# Mutations in a minibinder against bacterial acylphosphatase

The target was a bacterial acylphosphatase, with the sequence: MFARKSRDEVEGGGAAASDAAGGDTRRIHVRFVGQVQGVGFRWTSQRVAFDLGLTGWVRNEPDGSVSMELQGPSEAVATFFTRLLESYRRFPISYTIDSKEDIPPMPGETEFSVRF

The starting minibinder had the sequence: MSKEDKRRIKKYTKKYKKRVKKYKKKGYSKNEIGQKAYAYAFFMFDTNSPAYIEFVKLILEIIKQ

Folding the sequences together gives this model.
């Protein structure tokens, strides 16, 4: 079982809007490889991001990988990944994070979109 | 390890201890809680730093209880 495959818990998102305006805002680019297409991964990601007050986007790539940018308070960004594992508790998926990079935050972003 | 790293480890270990309590009440296994801890640590801390290793050690010890 992959060490990166973990479960999360619901975190309140009420403070995320003010923190997104503050200095604790983090943006990451993440590339997932493995069993990540055809399993509702993009829509699950959008639901979890919305629940945590995170913004960004997610896209299936032609090579079978999934690319994502995720922005918000550092703890909420980390919690996203534990919540993603919880979403697949009954229908486990296997993936590896091929890359993870901190990138400059995008001011004024208000949604987490699924891109095609 | 820096003073900021020690402060962050203490803060987030305390926060995650509360999560472990909730996860145990919800019926998650120790293995499942451990997987969540690794994911959290991977994104909360720099995996190339001693802070990551220290945080993971502390949380895994808490889960063992």
């Amino acid at each position: 079982m992959f060490a990166r495959k973990s479960r999360d818990e619901v975190e309140g998102g009420g403070a995320a809007a003010s923190d997104a305006a503050g200095g604790d805002t983090r943006r990451i680019h993440v590339r997932f490889v493995g069993q990540v297409q055809g399993v509702g991964f993009r829509w699950t990601s959008q639901r979890v991001a919305f629940d945590l007050g995170l913004t960004g986007w997610v896209r299936n790539e032609p090579d079978g990988s999934v690319s994502m940018e995720l922005q918000g308070p550092s703890e909420a960004v980390a919690t996203f990944f534990t919540r993603l594992l919880e979403s697949y508790r009954r229908f486990p998926i296997s993936y590896t994070i091929d890359s993870k990079e901190d990138i400059p935050p995008m001011p004024g972003e208000t949604e987490f979109s699924v891109r095609f | 390890m820096s003073k900021e790293d020690k402060r962050r480890i203490k803060k987030y270990t305390k926060k995650y201890k509360k999560r472990v309590k909730k996860y145990k009440k919800k019926g998650y296994s120790k293995n499942e809680i451990g997987q969540k801890a690794y994911a959290y640590a991977f994104f909360m801390f720099d995996t190339n730093s001693p802070a990551y290793i220290e945080f993971v050690k502390l949380i895994l010890e808490i889960i063992k209880q």

All structures were computed, so every effect on binding is a prediction rather than a measurement.

1. The first candidate carried Y28N, in a loop of the binder. The starting design, which served as the template, had no reliably modelled position on the target, so no contacts could be assigned to Y28. Introduced into the template, Y28N produced a predicted loss in binding. The candidate could not be placed reliably either. Trading an aromatic ring for a small amide may have removed useful packing surface, but there were no contacts to confirm this. Y28 was kept.

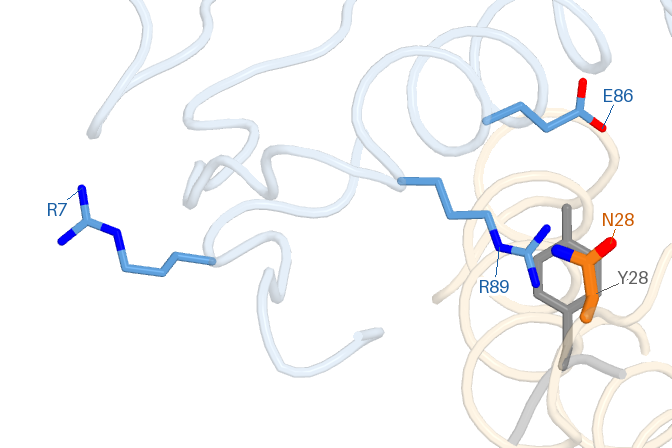
The Y28N site, with the old side chain in gray, the new one in orange, and target residues R7, E86 and R89 in blue. Dashes in these pictures mark polar contacts in a single prediction; some don't hold up in repeat predictions, and the text doesn't count them.

2. Q35K replaced a neutral amide in the binder's second helix with a positive charge. The partners of Q35, if any, were likewise unknown. Predicted binding was reduced after the mutation. The binding mode remained uncertain and offered no explanation, and the template stayed as it was.

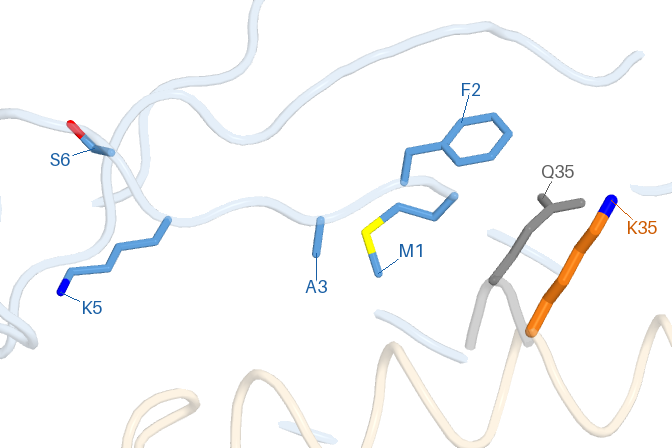
Q35K, shown with target residues M1, F2, A3, K5 and S6.

3. Farther along helix 2, M44L exchanged a flexible methionine, which had no established contacts, for a branched leucine. With M44L in place, binding was predicted to be stronger than for the template. The binder now took up a well-defined position, with L44 resting against S74 and A78 on a target helix. Leucine has fewer conformations to lose on burial than methionine, and its shape probably fitted these small residues better. This candidate became the template.

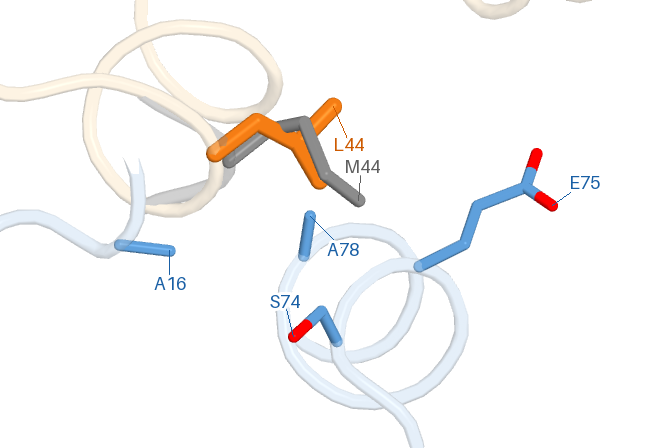
M44L near target residues S74, E75 and A78, with the previous binder superimposed on the new pose.

4. L44P put proline in place of the leucine that lay against target S74 and A78. The direction of predicted binding was sharply downward, and the candidate had no dependable placement on the target. Proline lacks the amide hydrogen needed for helical hydrogen bonding, so it probably distorted this part of helix 2 as well as removing the leucine's packing. L44 was retained.

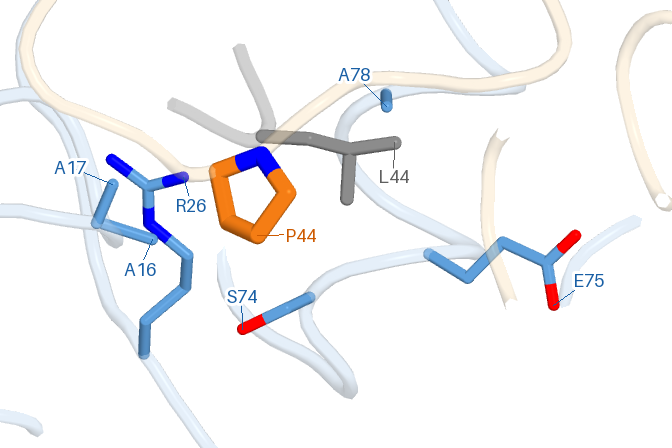
L44P superimposed on the template's pose, with nearby target residues including R26, S74, E75 and A78.

5. L44A shortened the same leucine, the partner of target S74 and A78, to a methyl group. The modelled interaction lost strength against the template, and again no clear binding mode emerged. Alanine favors helices, so the likely cause was lost nonpolar contact. Preserving the helix was apparently not enough without a side chain of suitable reach and shape, and leucine stayed.

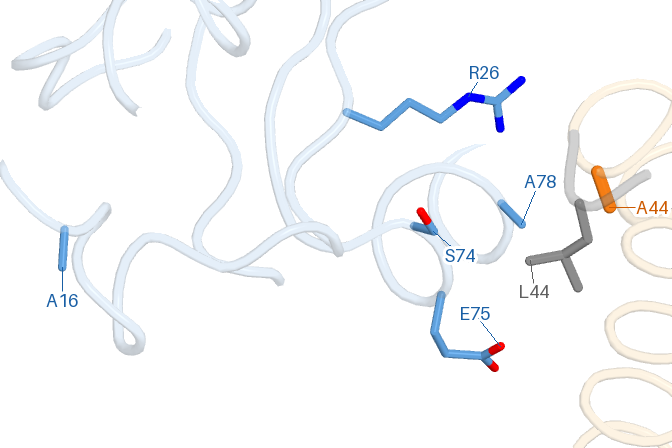
L44A, shown with target residues A16, R26, S74, E75 and A78.

6. K26D reversed a charge at the end of the binder's first helix, where K26 made no persistent contact with the target. Compared with the template, the candidate was predicted to bind more strongly. The binder shifted, and D26 only grazed R89 in a target loop. So faint a contact did not explain the gain by itself, although reducing the positive charge of a lysine-rich helix may have eased its approach to the arginine. The template now carried M44L and K26D.

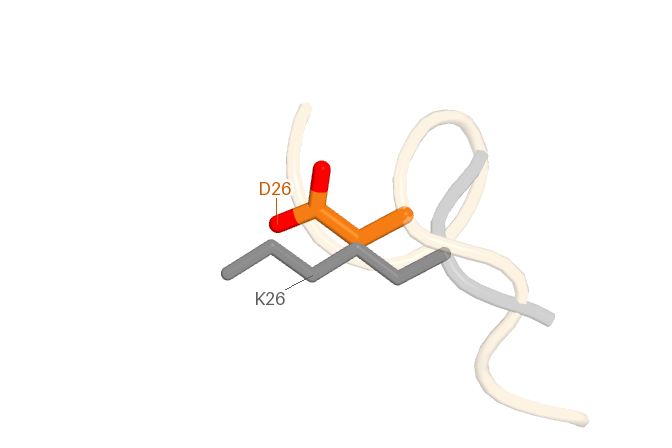
The K26D site, with no target residue near enough to be drawn.

7. F43G removed an aromatic side chain from helix 2. F43 had nestled among target I28, I97 and K100 on the strands and A78 and F81 on the helix, and it made a backbone hydrogen bond to target R26. Introducing F43G into the template produced a loss in computed binding. G43 kept the hydrogen bond but none of the packing. The binder moved, bringing its A39 against target F81 and T82 and its R8 close to the similarly charged target R26. Hydrogen bonds from binder R19 to target T82 and from binder Y23 to target E86 disappeared. The new alanine contacts were probably poor compensation for a vacated hydrophobic patch, and F43 was kept.

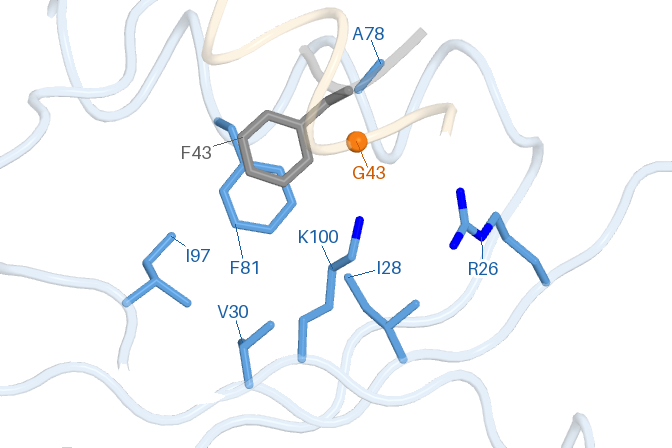
F43G, shown with target residues R26, I28, V30, A78, F81, I97 and K100.

8. Y12H altered a tyrosine in helix 1 that leaned against target E75. After this mutation, predicted binding was greatly reduced, and the binder could no longer be positioned with confidence. A tyrosine ring can cover the nonpolar stem of a glutamate, and the smaller, more polar histidine may have done this poorly. That contact alone did not readily account for so large a loss. The template was unchanged.

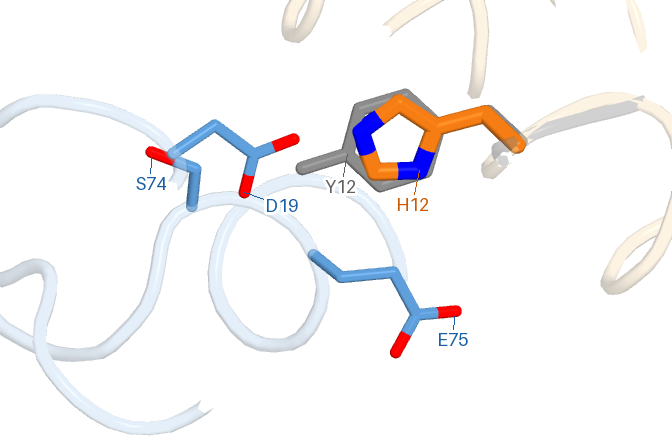
Y12H overlaid on the template's pose, beside target residues D19, S74 and E75.

9. E32Y placed a tyrosine in helix 2 where E32 had formed a salt bridge with target R89. With E32Y in place, binding was expected to be much weaker than for the template. No trustworthy arrangement of the complex remained. The neutral ring could not replace the charge pairing, which had probably helped to hold this end of the binder at the target loop, and its bulk may also have interfered. E32 was retained.

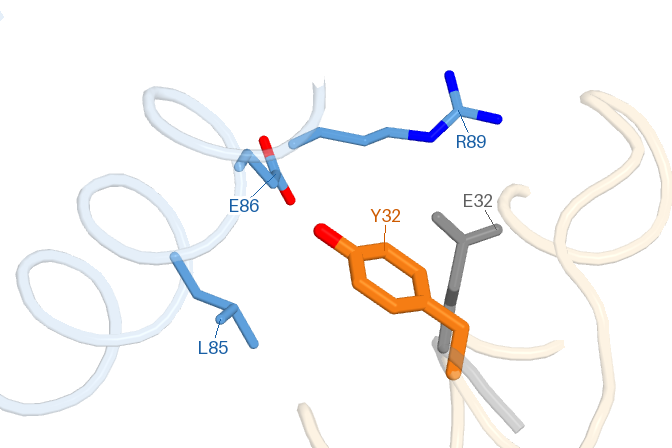
E32Y, shown with target residues L85, E86 and R89.

10. F45M changed a residue in the loop after helix 2, where F45 only brushed target K100. Predicted binding moved downward. M45 made the same marginal contact, so the interface gave no clear reason for the result. The ring may instead have supported the binder's own structure next to F43 and L44. The mutation was not carried forward.

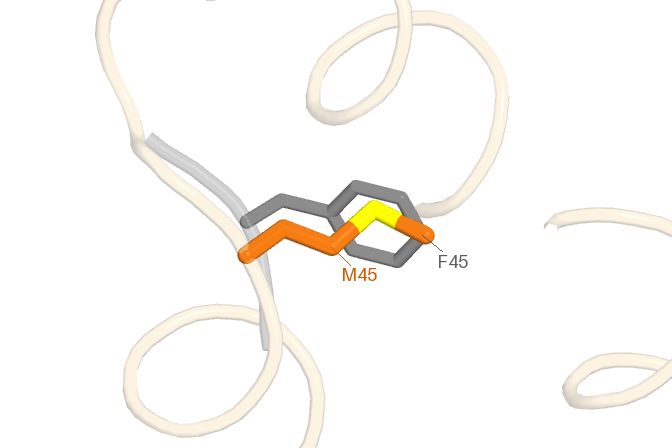
The F45M site, where no target residue lies close enough to appear.

11. F43P substituted proline for the phenylalanine that contacted target I28, A78, F81, I97 and K100 and made a backbone hydrogen bond to R26. The interaction was predicted to lose strength relative to the template. P43 preserved the hydrogen bond and touched target V77, A78 and F81, but it no longer packed against the strands. As with glycine, the binder shifted so that its A39 met target F81 and T82 and its R8 approached the positive target R26. Binder Y12 lost its packing with target E75, and binder Y23 its hydrogen bond to target E86. Together, the two substitutions suggested that position 43 needed a side chain large enough to span helix and strands. F43 stayed.

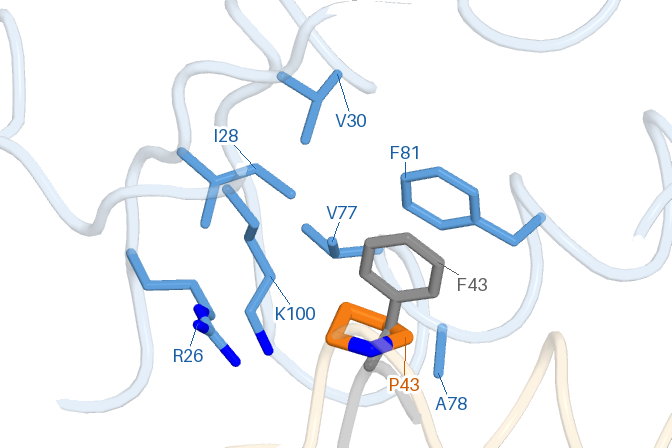
F43P, shown with target residues R26, I28, V30, V77, A78, F81 and K100.

12. G27W introduced tryptophan into the loop between helices 1 and 2, where G27 made a backbone hydrogen bond to target R89. Against the template, the candidate's predicted binding was far weaker, and its position on the target became uncertain. Glycine can adopt backbone angles that are unfavorable for other residues, so tryptophan may have reshaped the turn or crowded the arginine. G27 was kept.

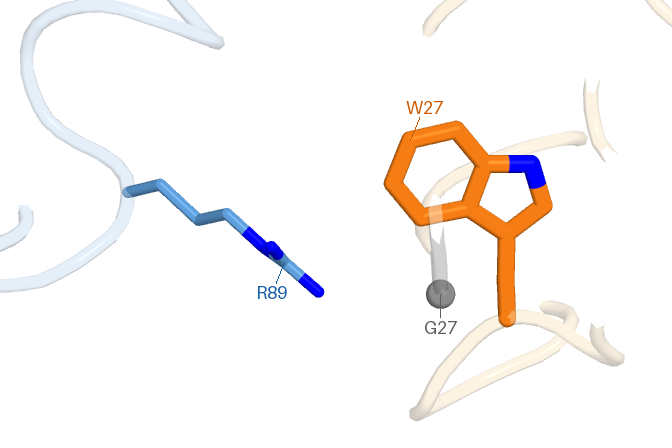
G27W laid onto the template's pose, beside target R89.

13. L44R placed a long, charged side chain at the helix 2 position that packed against target S74 and A78. Introduced into the template, it produced a large predicted loss in binding, and the model gave no settled complex. Arginine was probably too long for this close contact and too costly to remove from water. Leucine was retained, having ranked above methionine, proline, alanine and arginine.

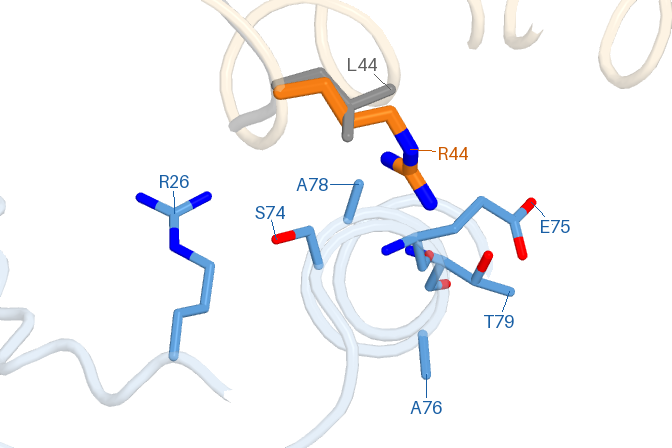
L44R superimposed on the template's pose, with target residues R26, S74, E75, A76, A78 and T79.

14. K36L replaced a lysine in helix 2 that lay against target T82 and E86 and formed a salt bridge with E86. Predicted binding after the mutation was greatly improved. L36 packed against target T82 and L85, and the binder shifted. Its R19 gave up packing with target T79 for packing with T82 and gained a salt bridge to E86, while its Y23 also settled against E86. Leucine probably suited the nonpolar surface of T82 and L85, and the lost salt bridge may have cost little because R19 supplied another. K36L joined M44L and K26D in the template.

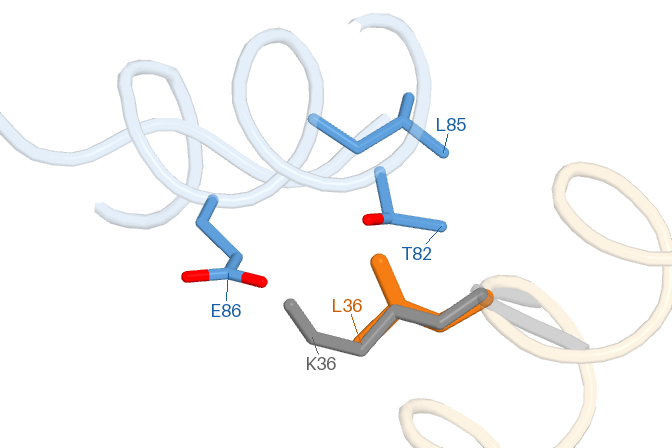
K36L, shown with target residues T82, L85 and E86.

15. R19T shortened that arginine in helix 1. R19 had hydrogen-bonded to target T79 and T82, packed against T82 and paired with the charge of E86. With R19T in place, computed binding was much weaker than for the template. T19 made no lasting contact with the target. In the shifted complex, binder K15 gained a salt bridge to target E75, while binder L44 lost contact with target S74. Threonine was presumably too short to cross the interface, and the new salt bridge did not appear to make up the difference. R19 was kept.

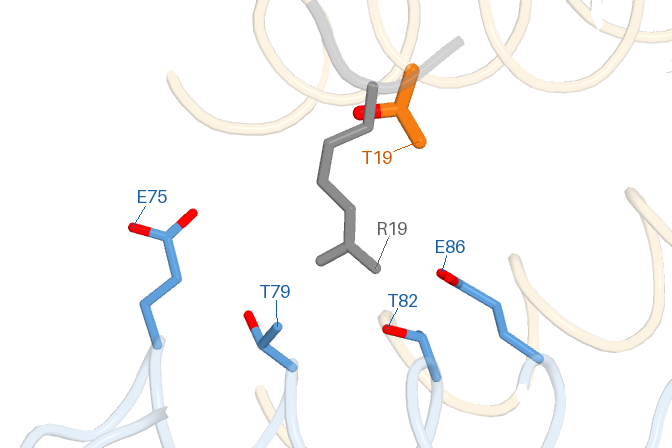
R19T, shown with target residues E75, T79, T82 and E86.

16. L36P put proline within helix 2, replacing the leucine that contacted target T82 and L85. Predicted binding turned steeply downward, and the candidate had no reliable binding mode. Both lysine and leucine had been compatible with a helix here, whereas proline probably kinked the segment that also presented E32, F43 and L44. L36 was retained.

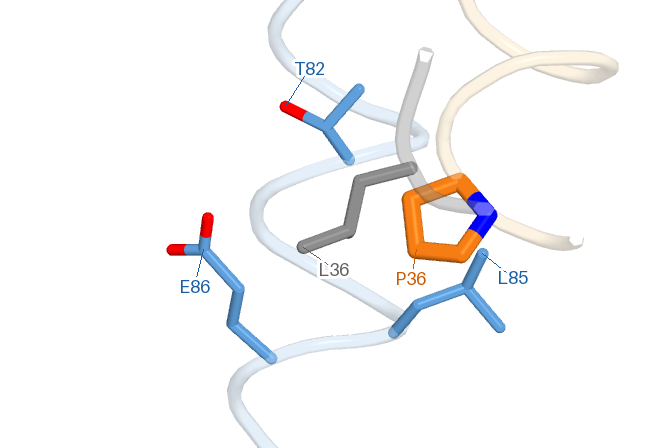
L36P, shown with target residues T82, L85 and E86.

The highest-ranked design was candidate 14, which combined K26D, K36L and M44L and was predicted to bind far better than the starting design. Its sequence was: MSKEDKRRIKKYTKKYKKRVKKYKKDGYSKNEIGQLAYAYAFFLFDTNSPAYIEFVKLILEIIKQ

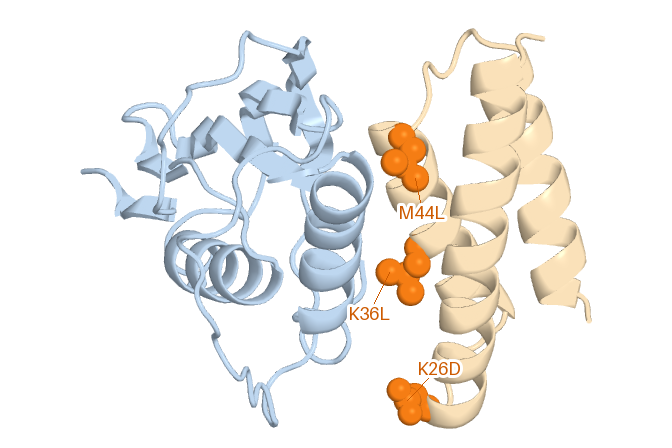
The whole final complex, with the target in pale blue, the binder in pale orange and the side chains that differ from the start as orange spheres.

In this confidently modelled complex, the binder lay along the target helix from S74 to E86 and reached the neighboring strands and R89. On the binder's helix 2, the predictions favored nonpolar side chains matched to each site: a large aromatic ring at 43 between the target's helix and strands, leucine at 44 against S74 and A78, and leucine at 36 against T82 and L85. Binder Y40 also contacted target E75, A78 and T82, and binder F42 engaged target K100, although neither was varied.

Around this core, the predictions favored a long, positive side chain at binder position 19 to reach target T79, T82 and E86, tyrosine at 12 against target E75, and an acidic residue at 32 to pair with target R89. Binder G27 and Y28 also met R89, and the untested K15 and Y23 met target E75 and E86, respectively. Aspartate at 26 and phenylalanine at 45 were preferred despite little direct contact. The predictions disfavored proline in helix 2, smaller side chains at 12, 19, 28, 43 or 44, arginine at 44, tyrosine at 32, and a bulky replacement for the loop glycine.